Fitting a helical minibinder to a BACON domain-containing protein

A site made of β-strands poses an awkward chemical problem for a helix. The backbone groups of the strands are largely occupied with one another, and here the surface mixes glycines and alanines with larger hydrophobic residues and charged arginines. A binder has to cover this uneven ground without burying a charge that lacks a partner.

The target is a BACON domain-containing protein from Parabacteroides: MKKLHIFLIVLPLLLSPACHKVDYTTVGSFKFEKEVINLDSRQQEVEVKANRDHWQMAVGDENGNRVEGDTINMKWYTLIKKDKGASLLIKVSSNNGEERSFAIGFRSSDLYIGMIVNQKGIE

The starting design is a 68-residue minibinder: NGNGSPAERKAAKERFEKALARFAADKRSRKNYEELKEALDDAQKATGPNDKKLLLVRAQTFFALGDQ

The predicted pose of the binder on its target:
Amino acid sequence: MKKLHIFLIVLPLLLSPACHKVDYTTVGSFKFEKEVINLDSRQQEVEVKANRDHWQMAVGDENGNRVEGDTINMKWYTLIKKDKGASLLIKVSSNNGEERSFAIGFRSSDLYIGMIVNQKGIE
Amino acid sequence: NGNGSPAERKAAKERFEKALARFAADKRSRKNYEELKEALDDAQKATGPNDKKLLLVRAQTFFALGDQ
């Protein structure tokens, strides 16, 4: 019986109460339409669509500590989860200095990705 | 504007890359996660606050292990 080995393997999985461990892992991708955002030095807003609407976001404060929420207000940028999560609105102030950047961490289920926002300076 | 010489920046980034590889190989290891955070801190001190890879990796680690 060359298939007896398969029966033994399948039975333990079918009897397992561990649907959290096996059956609920997320399938598919998590991404935004852009994961590198390049902006000129002006005050502006950019809206970026996601391919799913159930996600969290966080940034680092000046000490590297996690700041999270559906609206995040930082020194020179603001992040707003829009349309029940279908998109992210990024607002930046005018940059009168050198190029500056921030990164955003995202999570959806067991998938996590990043985005970087670069803003040119006037120099 | 980091505090590191060119040699110190290179060494810190090498330690960061090794820590990142270990964490990527076992994302459930708290030890590997903590070593990555230390290596990130050291590399940012050496290279300054604007290294884009260090910024991205730090941002992605906020959700590793469900860090609260």

All structures here are computed, and every effect on binding is judged from those models rather than measured.

The binder initially presents its third helix. At one end, its Lys52 forms a salt bridge with target Glu99. Binder residues Leu55, Leu56, Ala59 and Gln60 follow along the strands, and Phe62 and Phe63 spread over the far end of the site. Each step makes its changes to the best design so far and is compared with it.

Step 1 is E38K + F63M. Binder Glu38, in helix 2, has no steady target contact, while Phe63 covers target Gln56, Met57, Ala58, Gly105, Phe106 and Arg107. The pair is predicted to be damaging. Methionine keeps those partners and adds target Tyr112, but the binder shifts, its Phe62 leaves target Ala58, and its Asp67 loses a backbone hydrogen bond to target Arg66. This step alone cannot say which change is responsible.

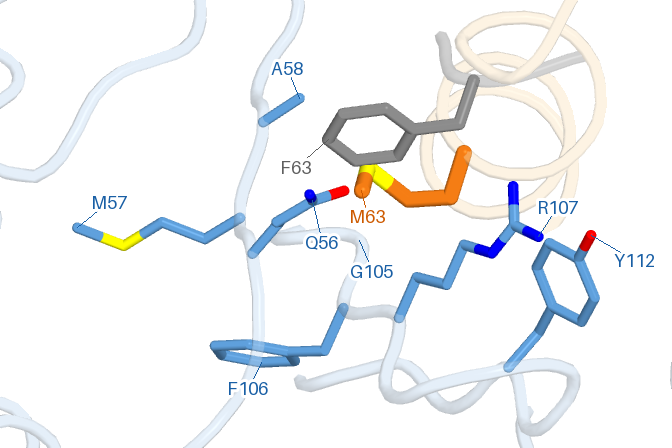
F63M with the old binder laid onto the new pose, showing the old side chain in gray, the new in orange, and target residues including Ala58, Phe106 and Tyr112 in blue. Here and below, any dashes link polar atoms that lie close in one sampled model; the text follows the consensus of the predictions, so the two can differ.

Step 2 is A59P + D67F. Binder Ala59 rests against target Ala103 and Ile104, and Asp67, in the tail, makes the backbone hydrogen bond to target Arg66. The changes are predicted to be tolerated, with no real gain, and are not kept. Proline adds target Gly105, while Phe67 finds no steady partner. New hydrogen bonds to target Asn65 and Tyr112 elsewhere may offset the lost one.

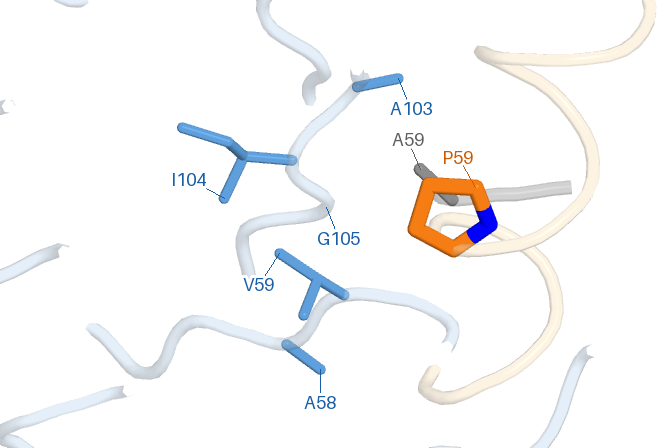
A59P beside target Ala103, Ile104 and Gly105.

Step 3 makes F63M alone, replacing the ring that spans the target strands around Ala58 and Phe106. The prediction is that this is damaging. Methionine again reaches target Tyr112, and binder Phe62 and Asp67 lose the same contacts as in step 1, so E38K is not needed for the harm. Among these neighbours, a flexible chain may support the surrounding contacts less well than a flat ring.

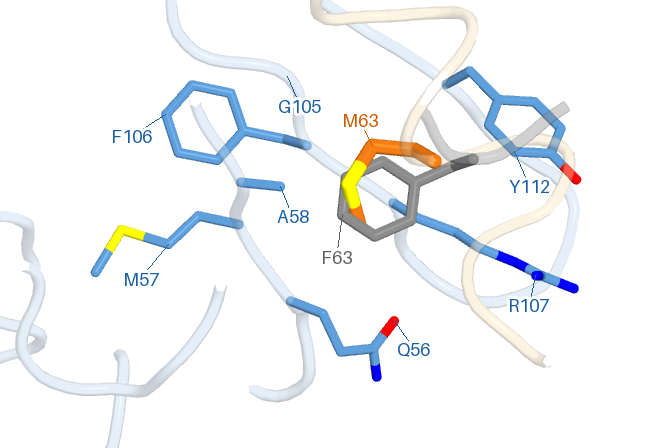
F63M among target Gln56 to Ala58, Gly105 to Arg107, and Tyr112.

Step 4 is A11K + K18E + K27P + V57P. Binder Ala11 and Lys18 lie in helix 1, Lys27 in a loop and Val57 in helix 3, and none steadily touches the target. The set is predicted to be severely damaging, and the binder can no longer be placed reliably. Proline lacks the amide hydrogen that a helix uses, so Pro57 may distort the binding helix. That is only a suspicion, since four residues change and proline is tolerated at position 59.

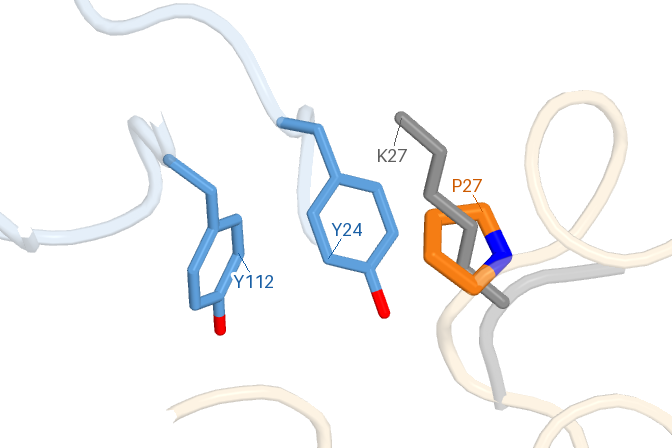
K27P with target Tyr24 and Tyr112.

Step 5 is L55F + Q60E, where binder Leu55 lies against target Ser101 and Gln60 against target Gly114. This is predicted to be very damaging, leaving no trustworthy arrangement from which to read contacts. The ring may be too bulky, or the carboxylate may lose water without gaining a partner.

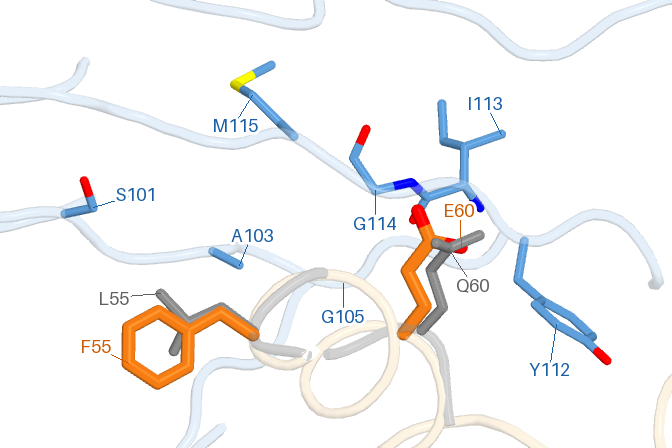
L55F + Q60E laid onto the earlier design's pose, near target Ser101, Ala103 and Gly114.

Step 6 is L56R + G66Y. Binder Leu56 sits on target Gly114, Met115 and Ile116, while Gly66, just past the helix, grazes target Arg107. Together they are predicted to be damaging. Tyrosine lies against target Arg66 and Arg107, but the new arginine keeps only target Ile116, and the binder moves, separating its Phe62 from target Arg66. A charged side chain is plausibly a poor match for leucine's nonpolar patch.

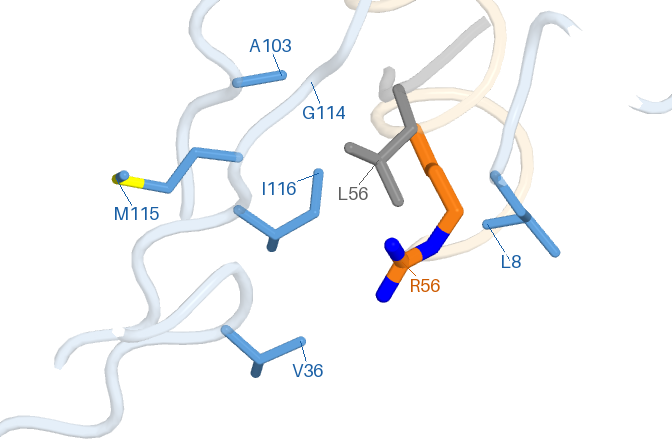
L56R near target Gly114, Met115 and Ile116.

Step 7 is K27R + L55H + A59W + F63Y. Binder Lys27 has no steady contact, Leu55 touches target Ser101, Ala59 touches target Ala103 and Ile104, and Phe63 covers the patch around target Phe106. The combination is predicted to be highly damaging, and no dependable complex emerges. Alanine to tryptophan is the largest jump in size, which makes crowding a candidate cause.

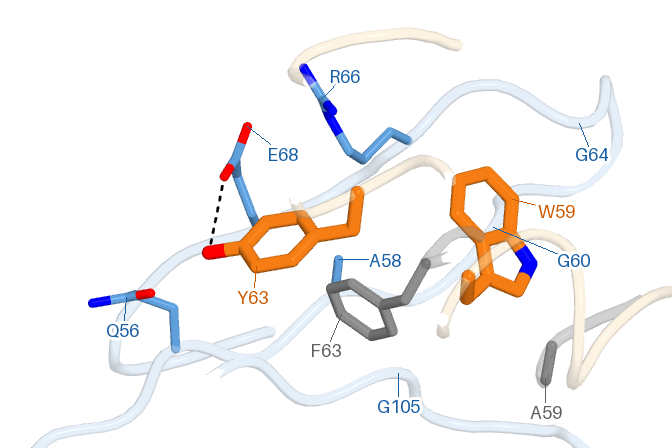
F63Y and A59W with target Gln56, Ala58, Arg66 and Gly105.

Step 8 is L56I + F62M + F63Y + G66Q. Binder Leu56 and Phe63 occupy their patches around target Met115 and Phe106, and Gly66 brushes target Arg107. Binder Phe62 covers target Ala58, Val59, Gly60 and Arg66. The result is predicted to be strongly damaging. Tyrosine gains a hydrogen bond to the backbone of target Met57, but in the shifted complex isoleucine keeps only target Ile116, methionine misses target Gly60, and glutamine hardly reaches the target. The added bond apparently cannot make up for a poorer fit.

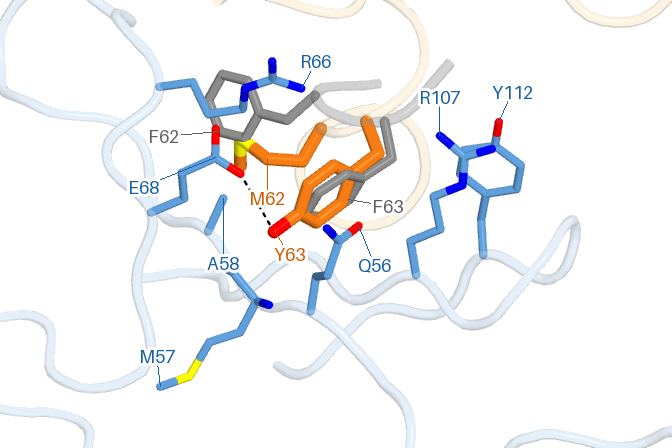
F63Y and F62M with target Met57, Ala58, Arg66 and Arg107.

Step 9 is Q60M, at the binder residue resting on target Gly114. It is predicted to be tolerated but brings no clear benefit, so the starting design stays. Methionine reaches target Tyr112, Ile113 and Phe7 to Ile9, while the binder shifts and trades a backbone hydrogen bond with target Arg66 for one with Tyr112. The position seems to have room for a hydrophobic side chain.

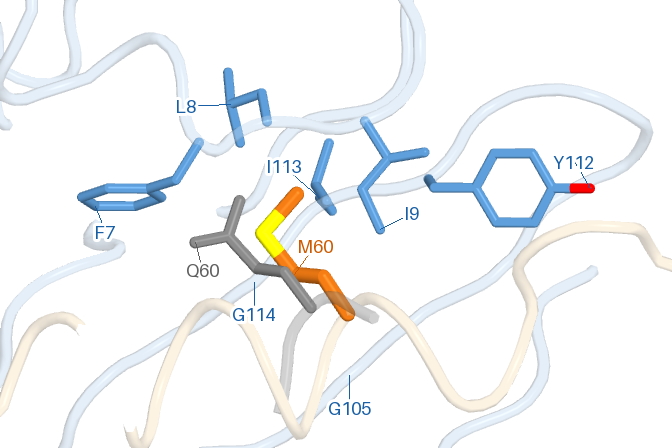
Q60M with target Phe7, Leu8, Ile9, Tyr112 and Ile113.

Step 10 isolates A59W, where the binder's methyl group meets target Ala103 and Ile104. On its own it is predicted to be severely damaging, with no reliable placement of the binder. The helix probably passes so close to the strands that compact alanine or proline fits and an indole does not. This change could by itself account for step 7.

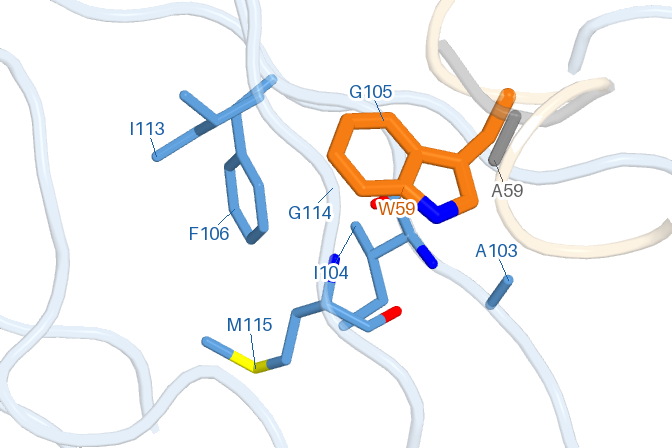
A59W laid onto the earlier design's pose, by target Ala103, Ile104 and Gly105.

Step 11 is A24R + G66E. Binder Ala24, in helix 1, has no steady contact, and Gly66 only skims target Arg107. The pair is predicted to be advantageous and becomes the best design so far. Glutamate forms a salt bridge with target Arg66, and binder Asp67 exchanges its backbone hydrogen bond for a salt bridge with target Arg107. An acidic tail beside two arginines is the likely explanation, although binder Arg24, still without a steady contact, could help indirectly.

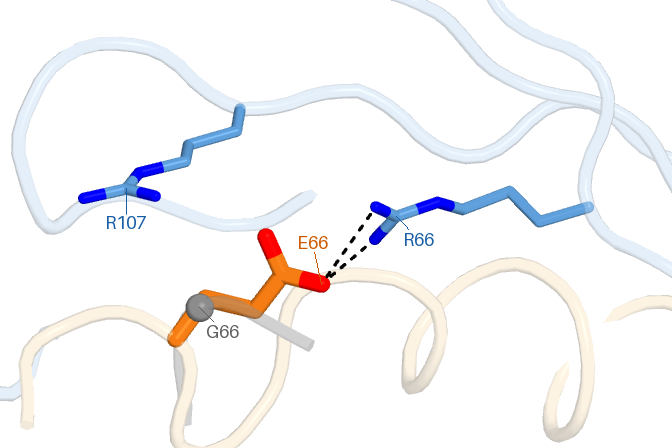
G66E with target Arg66 and Arg107.

Step 12 is K27L + L56I. Binder Lys27 has no steady partner, and Leu56 now lies on target Gly114 and Met115. These changes are predicted to be damaging. Leu27 gains no contact, and isoleucine touches only target Ile116, as in step 8. Branching next to the backbone may keep it from reaching where leucine does, suggesting that shape matters here as well as hydrophobicity.

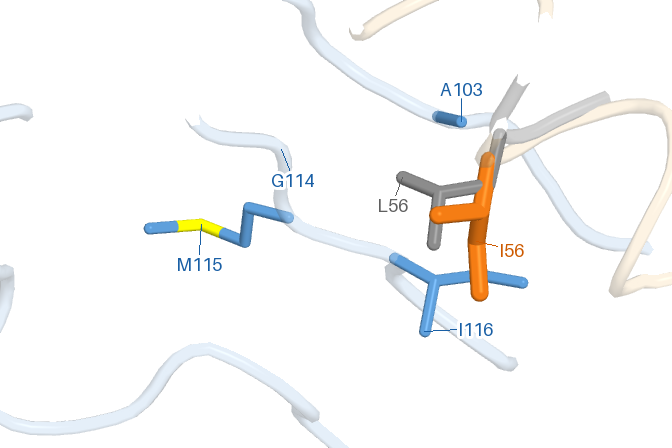
L56I with target Ala103, Gly114, Met115 and Ile116.

Step 13 is K53E + Q60F + F63M + A64M, all in helix 3. Binder Lys53 and Ala64 lack steady contacts, Gln60 lightly touches target Gly105 and Tyr112 to Gly114, and Phe63 covers target Gln56 to Ala58, Phe106, Arg107 and Tyr112. The set is predicted to be advantageous and is carried forward.

Binder Phe60 now lies on target Val10, Ile113 and Gly114, Met64 on target Tyr112, and Glu53 against target Lys2 and Ile6. Met63 keeps the ring's partners, adding target Gly105 and a backbone hydrogen bond to target Arg107. The binder shifts, bringing its Lys37 to target Asn63 through Asn65 and giving up both tail salt bridges. Since F63M is damaging alone in the starting design, its new hydrophobic neighbours may either suit it better or outweigh its cost.

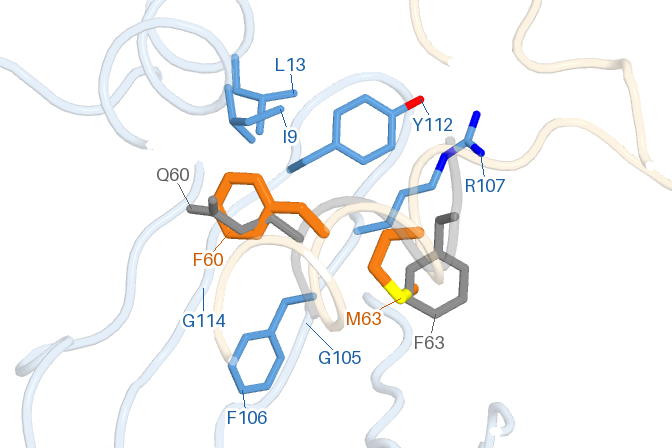
F63M and Q60F with target Phe106, Arg107, Tyr112 and Gly114.

Step 14 is N50Q + D51F, in the loop before helix 3. Binder Asn50 hydrogen-bonds to the backbone of target Glu99 and Ser101 and touches target Arg100, while Asp51 has no steady contact. The pair is predicted to be very damaging, and the complex becomes too uncertain to interpret. Glutamine's extra carbon may misplace the amide, or losing aspartate may unsettle the start of the helix.

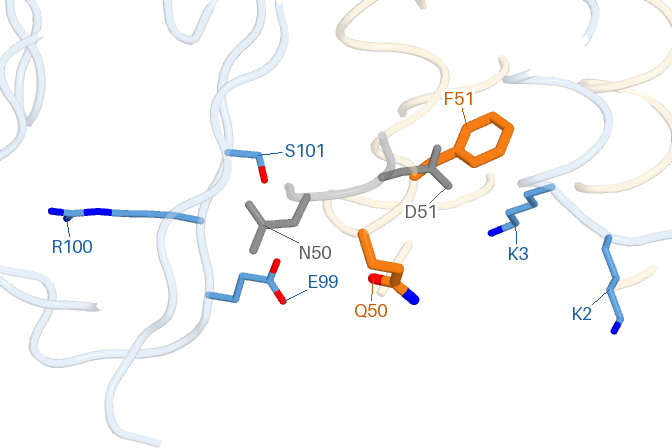
N50Q + D51F near target Glu99, Arg100 and Ser101.

Step 15 is V57T, at a helix 3 position with no steady target contact. The change is predicted to be advantageous and is kept. Threonine makes no steady contact either, but the binder shifts and its Phe60 gains target Tyr112. The effect seems indirect, and the contacts do not show how threonine produces it.

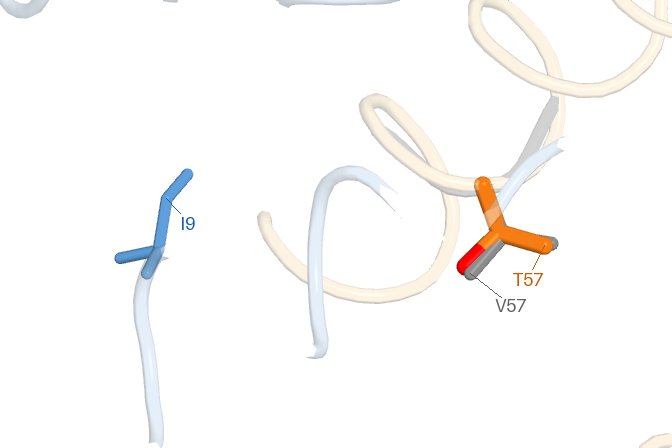
V57T with target Ile9.

Step 16 is S5T, in the binder's opening loop, away from the target. It is predicted to be tolerated, making essentially no difference, and is not kept. Threonine likewise finds no partner, as expected at such a remote position.

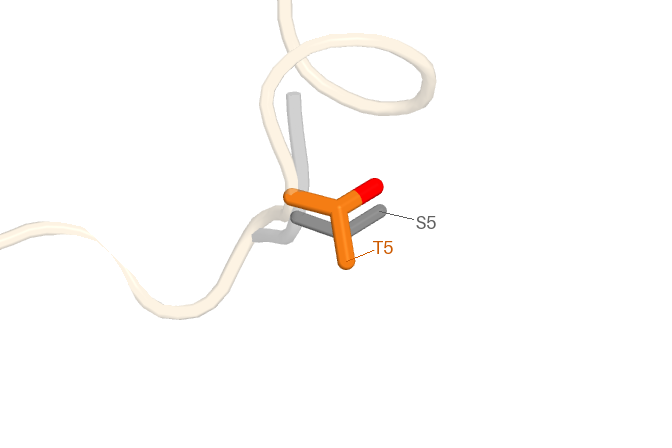
S5T, with no target residue near enough to draw.

The best design overall comes from step 15. It carries A24R + K53E + V57T + Q60F + F63M + A64M + G66E, has a confidently modelled interface, and is predicted to be far better than the start.

Its sequence is: NGNGSPAERKAAKERFEKALARFRADKRSRKNYEELKEALDDAQKATGPNDKELLLTRAFTFMMLEDQ

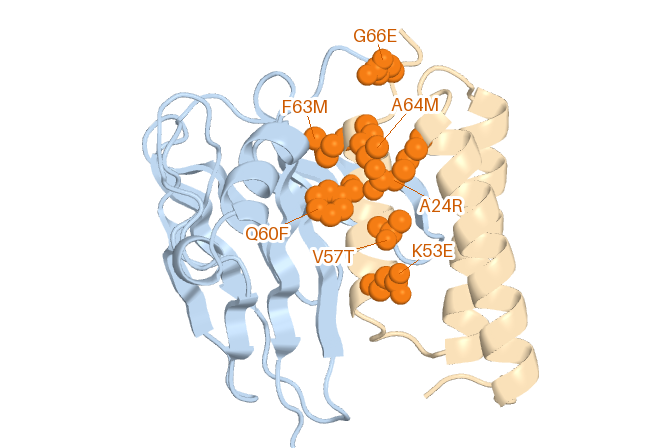
The final complex, with the target pale blue, the binder pale orange and the side chains that differ from the start as orange spheres.

The predictions favor a mostly hydrophobic face on helix 3, closely fitted to the target's strands. On the binder, that means leucines at 55 and 56, a compact residue at 59 against target Ala103 and Ile104, and Phe62 over target Ala58 to Gly60. Binder Phe60, Met63 and Met64 are favored as a group around target Tyr112, having arrived together with Glu53, and threonine is preferred to valine at 57. Polar contacts hold the edges, with binder Asn50 and Lys52 bonding to target Ser101 and binder Lys37 to the backbone of target Asn63. An acidic tail may help, though its salt bridges do not persist.

The predictions argue most directly against tryptophan at binder position 59 and against F63M alone in the starting design. With less certainty, because the changes come in combinations, they also disfavor replacing Leu55, Leu56 or Phe62, placing proline at 57 or glutamate at 60, and disturbing the Asn50 and Asp51 loop.